# Side-chain swaps in a minibinder against a TerB family protein

The target is a TerB family tellurite resistance protein from Myxococcia.

Target sequence: MAAMNAQQESMVKSLVAVAWADGRMEQEESEVVQALVSAFEIAPEDVEAVLEYARTPRTLDDAPIAGLTPEQRKTLLEHAVILTYIDGEQDAQERAVLRDLIGRLGLSEEEAATILVTAEERARRLLDLL

Starting binder sequence: RAREIIERYRREGKLMSVEEVIKLLRNLDEEEADEILEPLAEHIRRIALYHPTGYQGEYAEELLRALKEGGIKGAKKKAEELAERIRRARRQ

Computed backbone of the complex, before any changes:
């Protein structure tokens, strides 16, 4: 059995690329990877490989999104939005990364808008609870 | 001690599952409460943020609200409720 299936690999690599693009990987590499491991249920034997992948600077061009289904693309965007809020309010660079990602994912404007609104409202609510 | 557990997870860049937080809260000595309140709240918030859908995020948000509204006592009460909810869901 393969240790990581193609869907898990695509999702994880794409979100690592988002985290690099928004500038958070230099100080939060381990936290980002462990959160992705949890969210996508990465097997323990694959965690070190994910960490090694994450050590190399990535861009959205590296994100292997072509094989993702429409549902998987929506899930990717949901996680990408949350990543931009981990340390507080979204900044202009992070918003630009999300716009670029949306274009690459090929989601309709309506689908992307719904996901952004829902994910942003939840992220802001959670930040306010602290 | 609960403080050491939370600090180890943060130092190692790891995120507890919501079940692990529930267990920690249910076993927490109230005398430890004040020293871990803020670190615990921050950790639960990160669980909720990293789980945008599904029960882990929902339960983490419920725990965080209970902690903010009722302190450690409120969080412990919610943890008992969530443990019961999980147990019932697994029987069906």
């Amino acid at each position: 059995m393969a240790a990581m299936n193609a869907q898990q690999e695509s999702m994880v690599k794409s979100l690592v690329a988002v985290a690099w693009a928004d500038g958070r990987m230099e100080q939060e590499e381990s936290e980002v990877v462990q959160a992705l491991v949890s969210a996508f249920e990465i097997a323990p034997e694959d965690v070190e490989a994910v960490l090694e992948y994450a050590r190399t600077p990535r861009t959205l061009d590296d994100a292997p999104i072509a094989g993702l289904t429409p549902e998987q693309r929506k899930t990717l965007l949901e996680h990408a939005v949350i990543l931009t809020y981990i340390d507080g309010e979204q900044d202009a660079q992070e918003r630009a990364v999300l716009r670029d990602l949306i274009g690459r994912l090929g989601l309709s404007e309506e689908e992307a808008a719904t996901i952004l609104v829902t994910a942003e409202e939840r992220a802001r609510r959670l930040l306010d609870l602290l | 001690r609960a403080r050491e557990i939370i600090e180890r997870y943060r130092r190692e860049g790891k995120l507890m599952s919501v079940e692990e937080v529930i267990k920690l809260l249910r076993n927490l000595d109230e005398e430890e409460a004040d020293e871990i309140l803020e670190p615990l709240a921050e950790h639960i918030r990160r669980i909720a943020l990293y789980h945008p859908t599904g029960y882990q995020g929902e339960y983490a948000e419920e725990l965080l609200r209970a902690l903010k509204e009722g302190g450690i006592k409120g969080a412990k009460k919610k943890a008992e409720e969530l443990a019961e909810r999980i147990r019932r869901a697994r029987r069906q």

All structures here are computer models, and the binding outcomes drawn from them are predictions rather than measurements.

## 1. Isoleucine in place of Glu61

Glu61, on the binder's fourth helix, forms salt bridges with the target's Arg122 and Arg125 and lies against its Leu126. Compared with the parent, meaning the best design so far, the predicted outcome for isoleucine here is a loss. The mutant has no reliable modeled pose. Isoleucine could suit a neighboring leucine, but it cannot pair with arginine, which probably explains the cost.

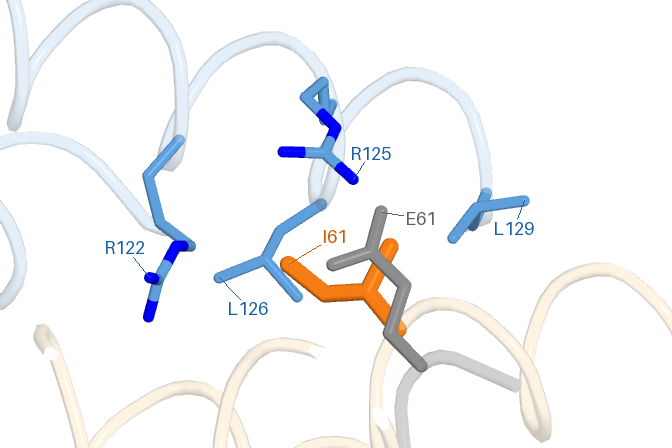
Isoleucine in place of Glu61 near Arg122, Arg125 and Leu126, with the old side chain gray, the new one orange and target residues blue. These views use one predicted model apiece and draw its polar contacts as dashes; the discussion ignores those that don't recur across predictions.

## 2. Arginine in place of Glu61, methionine in place of Leu64

Glu61 pairs with the target's arginines, while Leu64, a turn along the same helix, rests on the target's Leu129 and Leu130. These swaps probably leave the binder holding less tightly. Its placement becomes uncertain. Repulsion between arginines is a plausible cause, though methionine may contribute.

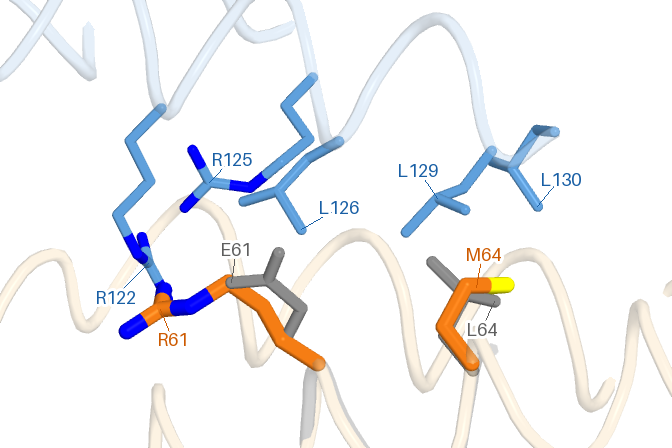
Arginine at 61 and methionine at 64, laid onto the parent's pose near the target's Arg122, Arg125, Leu129 and Leu130.

## 3. Aspartate in place of Glu42

Glu42, on the binder's third helix, only grazes the target's Leu130. The aspartate form is predicted to grip about as tightly as the parent, which is retained. Asp42 makes no lasting contact, and the binder's Tyr50 picks up the target's Val32. Shortening a peripheral side chain while keeping its charge seems to matter little.

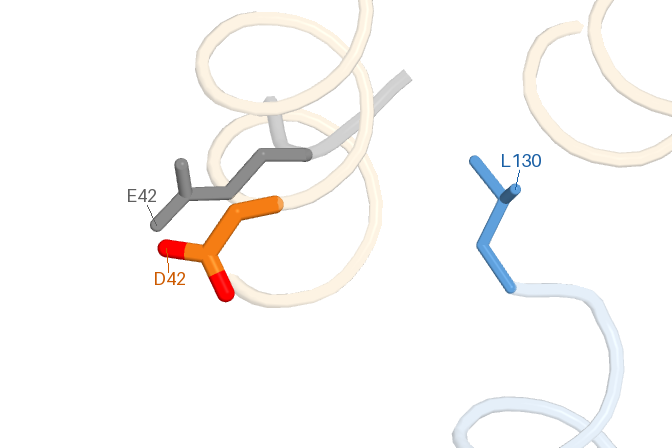
Aspartate in place of Glu42, with the target's Leu130.

## 4. Tyrosine in place of Ala48, methionine in place of Leu49, asparagine in place of Thr53

The binder's Ala48, on helix three, touches the target's Leu126 and hydrogen-bonds through its backbone to Arg122. Its neighbor Leu49 nestles among the target's Ile82, Ile86, Ala123 and Leu126, and loop residue Thr53 brushes the target's Glu78. Together the swaps appear to impair predicted binding. No dependable pose emerges. Tyrosine may crowd the space alanine occupies, or methionine may fit the hydrophobic patch poorly, but the effects cannot be separated.

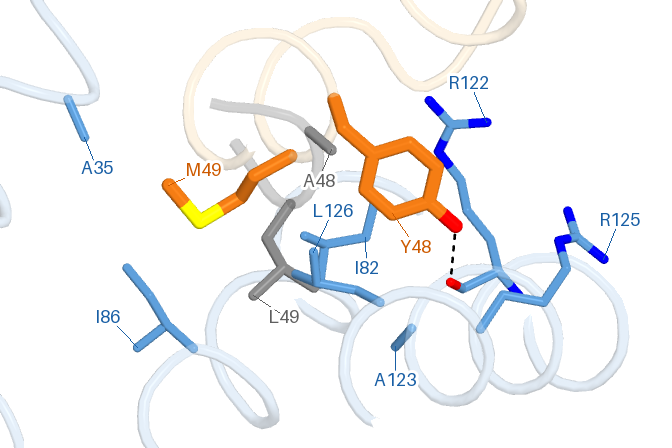
Tyrosine at 48 and methionine at 49, with the target's Ile82, Ile86, Arg122, Ala123 and Leu126.

## 5. Phenylalanine in place of Gly13, asparagine in place of Pro52, isoleucine in place of Leu64

The binder's Gly13, in a loop, skims the target's Ser30, Glu31 and Gln34. Pro52, in another loop, meets the target's His79 and Ile82, and Leu64 meets its Leu129 and Leu130. The computed outcome against the parent is a loss. The model cannot place this mutant with assurance. Added bulk at 13 or poorer nonpolar contact at 52 or 64 could each be responsible.

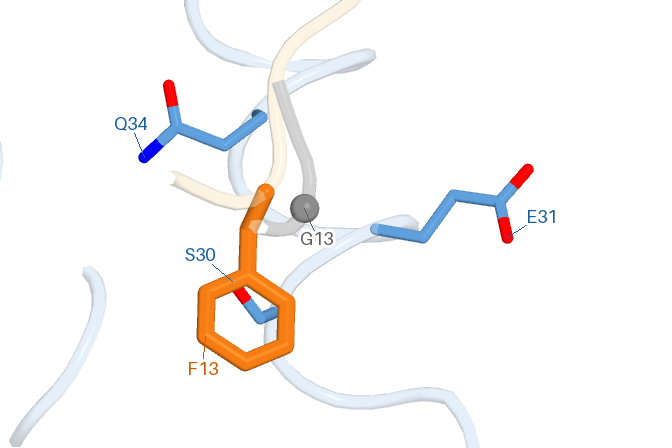
Phenylalanine in place of Gly13, laid onto the parent's pose beside the target's Ser30, Glu31 and Gln34.

## 6. Histidine in place of Arg10

Arg10, on the binder's first helix, has no persistent contact with the target. Histidine probably leaves binding about as tight, and the parent stays. His10 makes no lasting contact either, so the position seems to lie outside the working interface.

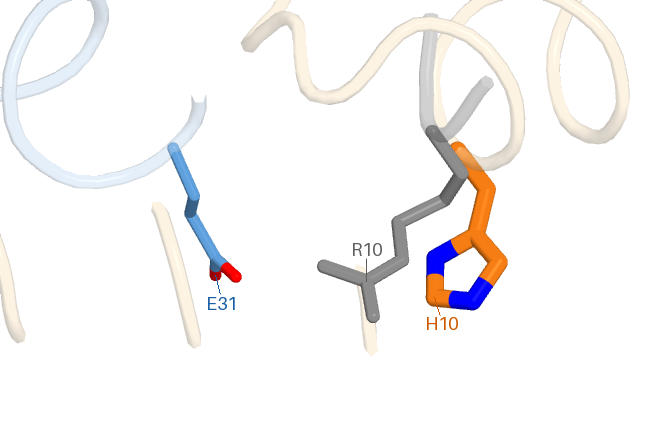
Histidine in place of Arg10, with the target's Glu31.

## 7. Arginine in place of Lys14, tyrosine in place of Thr53

Both binder residues sit in loops at the margin of the interface, Lys14 grazing the target's Gln34 and Thr53 its Glu78. This form is predicted to grip far more tightly and becomes the parent.

Tyr53 lies against the target's Thr75 and His79, while Arg14 only skims Gln34 and Ser38. The binder's Gly13 gains a backbone-to-backbone hydrogen bond with the target's Ala35. Its Leu15 gains contact and a backbone hydrogen bond with the target's Ser38, which loses its bond to the binder's His51. The aromatic ring plausibly covers surface that threonine cannot reach, but neither swap is tested alone.

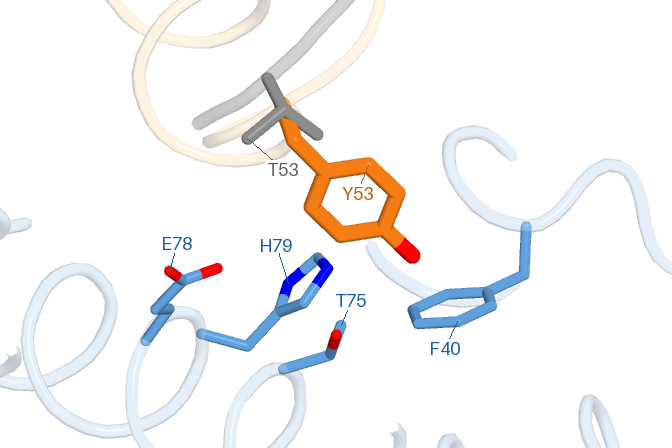
Tyrosine in place of Thr53, with the target's Phe40, Thr75, Glu78 and His79.

## 8. Methionine in place of Leu15

The binder's loop residue Leu15 rests on the target's Ala35 and Ser38, with a backbone hydrogen bond to the latter. Methionine appears to impair predicted binding severely. The mutant finds no convincing pose. Both side chains are hydrophobic, so leucine's compact, branched shape is probably what suits this spot.

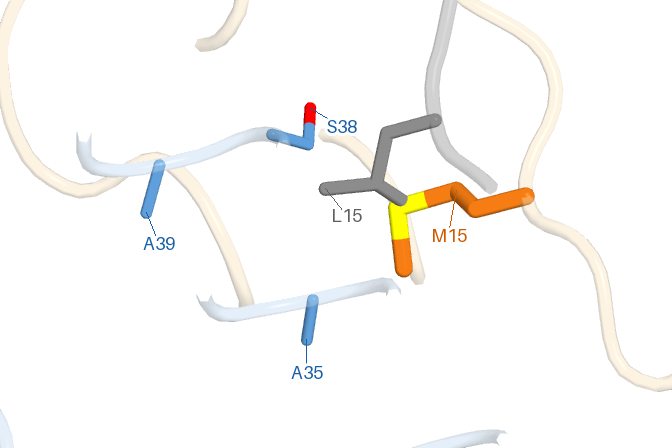
Methionine in place of Leu15, with the target's Ala35, Ser38 and Ala39.

## 9. Serine in place of Gly13

The binder's Gly13 now shares a backbone hydrogen bond with the target's Ala35. For serine, the predicted result relative to the parent is a loss.

Ser13 bonds instead to the target's backbone at Gln27 and Glu31. The binder's Arg46 gains salt bridges with the target's Glu28 and Asp87, and its Tyr50 trades the target's Leu36 for Glu31, but its Leu15 loses hold of Ser38. The binder seems to shift into a position where new polar contacts do not repay those given up.

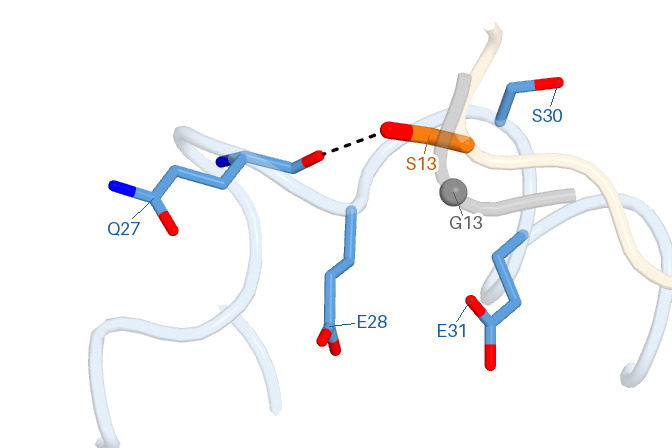
Serine in place of Gly13 near the target's Gln27, Glu28, Ser30 and Glu31, with the old binder laid onto the new pose.

## 10. Threonine in place of Gly57

Gly57, on the binder's fourth helix, hydrogen-bonds through its backbone to the target's Arg122. Threonine probably leaves the binder holding far less tightly. No trustworthy pose remains. A branched side chain may block the arginine's approach to the backbone, and threonine is also a mediocre helix former.

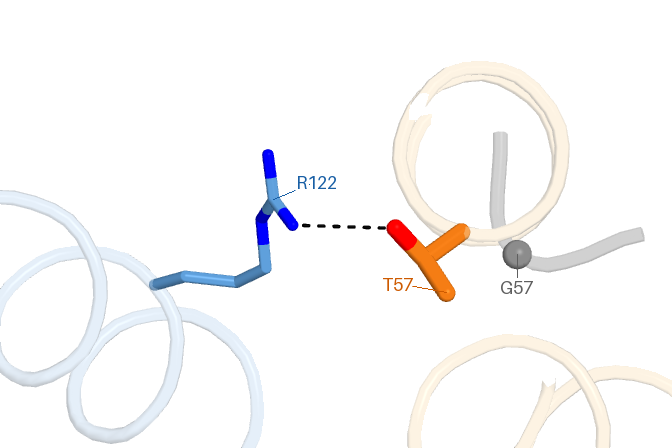
Threonine in place of Gly57, with the target's Arg122.

## 11. Alanine in place of Gly13

The parent's Gly13 still bonds to the backbone of the target's Ala35. The alanine form is expected to grip less tightly. Ala13 touches the target's Glu31 and Gln34 and lacks that bond. As with serine, a small side chain seems to displace the loop without finding enough in return.

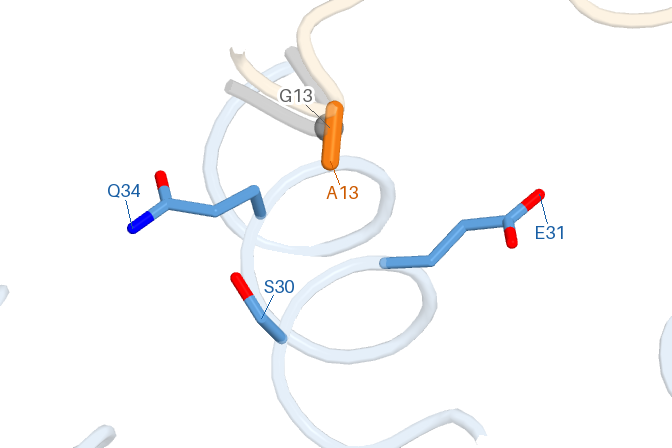
Alanine in place of Gly13, with the target's Ser30, Glu31 and Gln34.

## 12. Phenylalanine in place of Leu64

The binder's Leu64 lies against the target's Leu129. Phenylalanine appears to weaken predicted binding greatly. The modeled placement is unreliable. A rigid ring may fit badly between the helices. Methionine and isoleucine here also belong to losing mutants, which hints that shape matters as well as hydrophobicity, although both come with other swaps.

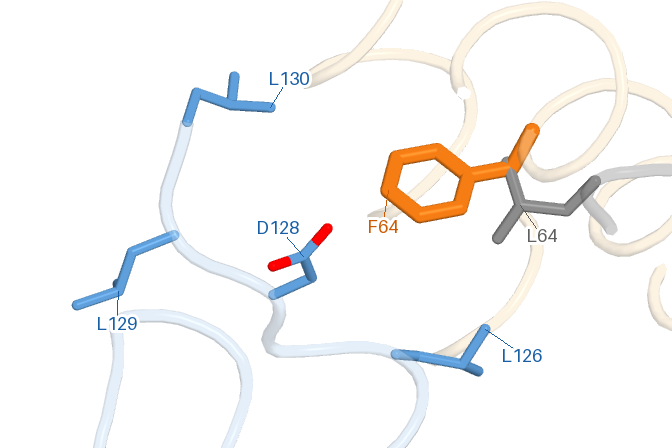
Phenylalanine in place of Leu64, with the target's Leu126, Leu129 and Leu130.

## 13. Serine in place of Pro52, lysine in place of Glu61, alanine in place of Arg65

The binder's Pro52 touches the target's His79, and its Glu61 pairs with Arg122 and Arg125. Its Arg65, on helix four, contacts the target's Leu129 but sits near the like-charged Arg125. The computed outcome against the parent is a heavy loss. No pose is well supported. Any repulsion relieved at 65 may be outweighed by the charge reversal at 61, and losing proline may loosen the loop.

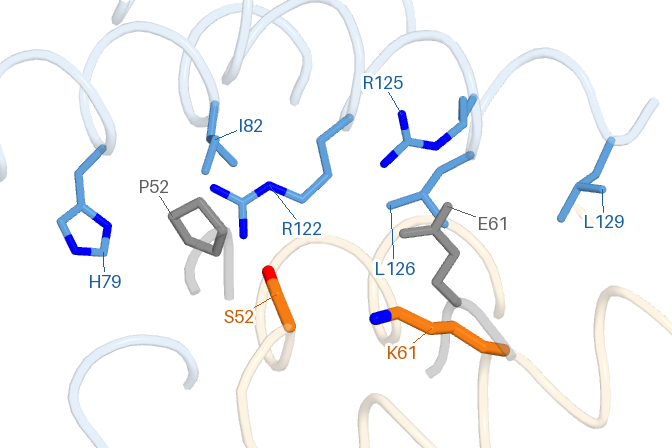
Serine at 52 and lysine at 61, with the target's His79, Ile82, Arg122 and Arg125.

## 14. Threonine in place of Gly13, proline in place of Asp29, lysine in place of Arg65

The binder's Gly13 bonds to the target's Ala35, and its loop residue Asp29 makes no lasting contact. Its Arg65 touches the target's Leu129, close to Arg125. These swaps probably leave the binder holding far more tightly, and all pass into the new parent.

Thr13 reaches the target's Val47, and the backbones of the binder's Tyr9 and Glu12 bond to the target's Gln34. The binder's Leu15 moves from Ala35 to Gln34, while its Tyr50 and His51 lose the target's Leu36 and Ala39, respectively. Lys65 keeps Leu129 without the close like-charge pairing, and Pro29 stays off the interface.

Unlike serine or alanine, threonine may anchor the displaced loop on a hydrophobic site. Eased repulsion at 65 or a stiffer loop at 29 could also help, so no single swap earns the credit.

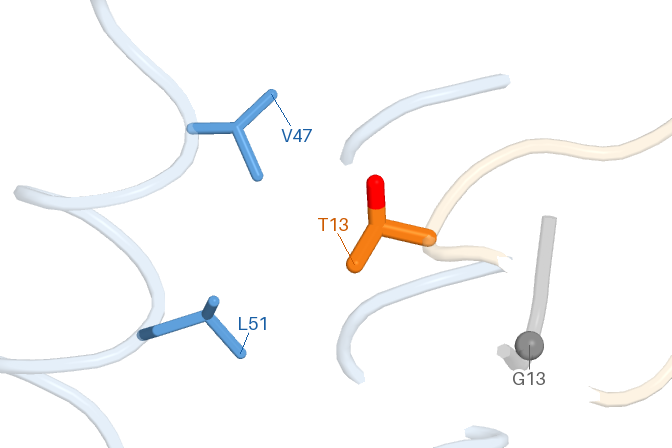
Threonine in place of Gly13 near the target's Val47 and Leu51, with the old binder laid onto the new pose.

## 15. Asparagine in place of Glu61

In this parent, Glu61 pairs with the target's Arg125 and touches its Leu126. The asparagine form is predicted to grip far less tightly. It has no dependable pose. Asparagine is polar but shorter and uncharged, so, taken with isoleucine, it suggests that the position needs glutamate's charge and perhaps its reach.

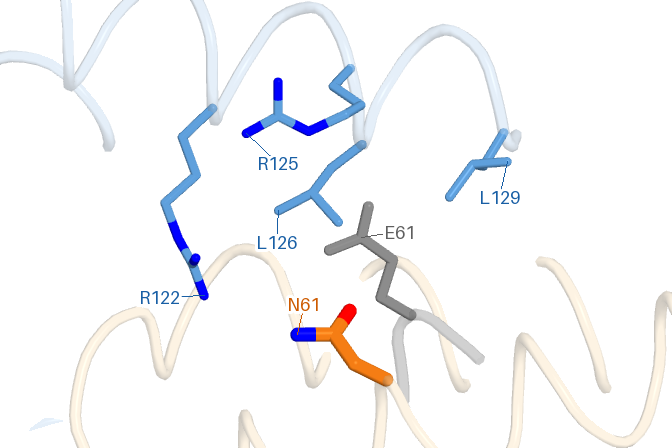
Asparagine in place of Glu61, with the target's Arg122, Arg125 and Leu126.

## 16. Phenylalanine in place of Ala41, glycine in place of Tyr53

Ala41, on the binder's third helix, grazes the target's Leu130. The binder's Tyr53 now lies against the target's Glu78 and hydrogen-bonds to it. The pair of swaps appears to impair predicted binding sharply.

Phe41 reaches the target's Leu129, but Gly53 holds nothing steadily. The binder's Tyr9 and Glu12 lose their bonds to the target's Gln34, and its Thr13 slips from Val47 to Gln34. Salt bridges appear from the binder's Arg46 and Glu61 to the target's Glu31 and Arg122, respectively, yet evidently do not compensate. Removing the tyrosine may release an anchor, or phenylalanine may push the binder out of position.

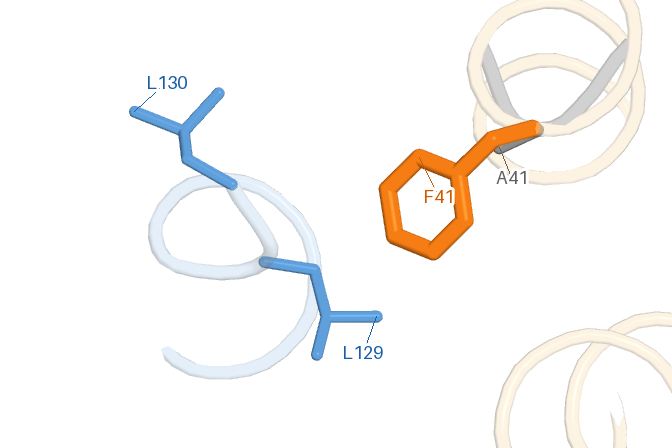
Phenylalanine in place of Ala41 near the target's Leu129 and Leu130, with the old binder laid onto the new pose.

## 17. Leucine in place of Ile47

Ile47, on the binder's third helix, has no steady contact with the target. With the parent as reference, the predicted outcome for leucine is a gain, and the swap is carried forward.

Leu47 merely brushes the target's Ser38. The binder's Tyr50 gains the target's Ser38 and Ala39, and its Arg46 pairs with Asp87. The binder also gives up backbone hydrogen bonds from Leu15 and Leu49, and the contact of Leu64 with the target's Leu126. The benefit is probably indirect, with leucine suiting the helix better and adjusting its neighbors.

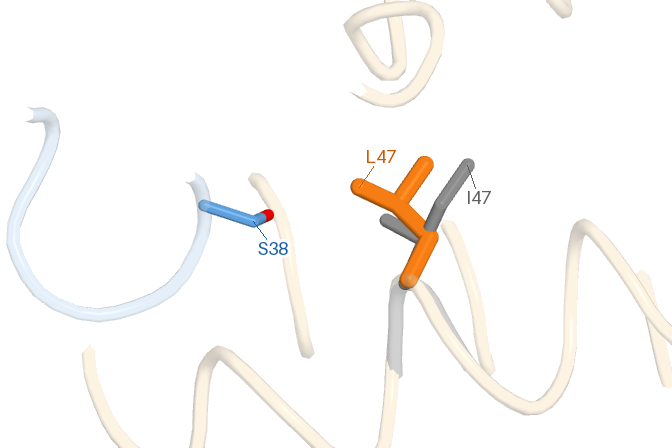
Leucine in place of Ile47, with the target's Ser38.

## 18. Tryptophan in place of Arg14, lysine in place of Glu61

The binder's Arg14 now hydrogen-bonds to the backbone of the target's Ile42, and its Glu61 pairs with Arg125 beside Leu126. These swaps probably leave binding far weaker. The model settles on no reliable pose. Lysine facing arginine could suffice to explain this, so tryptophan's own effect is unknown.

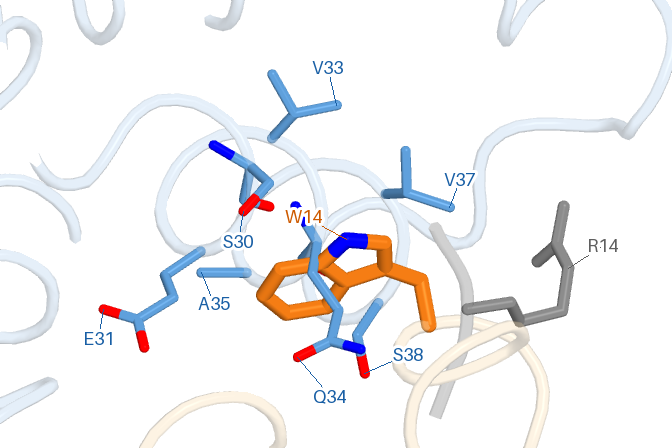
Tryptophan in place of Arg14, laid onto the parent's pose near the target's Glu31, Gln34, Val37 and Ser38.

## What the target asks of a binder

The best design is mutant 17, with Thr13, Arg14, Pro29, Leu47, Tyr53 and Lys65. It is predicted to bind far better than the start, and its interface is modeled with confidence.

Final binder sequence: RAREIIERYRRETRLMSVEEVIKLLRNLPEEEADEILEPLAEHIRRLALYHPYGYQGEYAEELLKALKEGGIKGAKKKAEELAERIRRARRQ

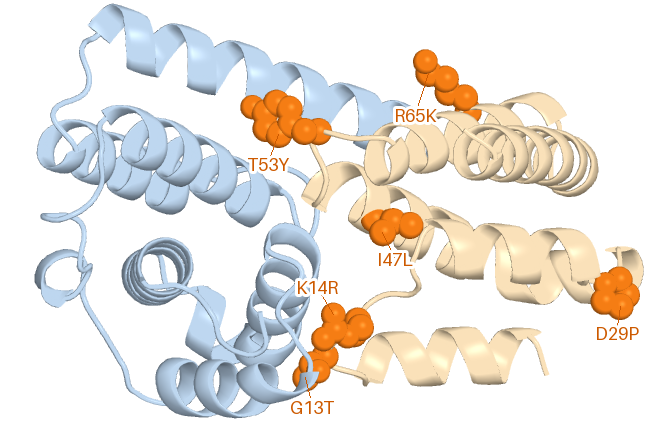
The final complex, with the target pale blue, the binder pale orange and side chains that differ from the start as orange spheres.

The predictions favor a hydrophobic center, with the binder's Leu49 among the target's Ile82, Tyr85, Ala123 and Leu126, flanked by the binder's Ala48, Tyr50 and Pro52. Around it, charges are complementary: the binder's Glu61 faces the target's Arg125, and its Arg46 faces Glu31 and Asp87. The binder's Arg45 bonds to the target's backbone at Tyr85 and Ile86. Of these positions, only 61 is tested alone.

At the edges, the predictions favor leucine at binder position 15, against the target's Gln34 and Ser38, and at 64, against Leu129. They also favor glycine at 57 and leucine at 47. Threonine at 13 against the target's Val47 and Leu51, arginine at 14 bonding to Ile42, tyrosine at 53 against Glu78 and lysine at 65 against Leu129 are supported only in combination with other swaps.

The models argue against neutral or positive replacements for the binder's Glu61, methionine at 15, threonine at 57, phenylalanine at 64, and serine or alanine at 13. Throughout, they favor matched charge and close fit over added bulk or hydrophobicity alone.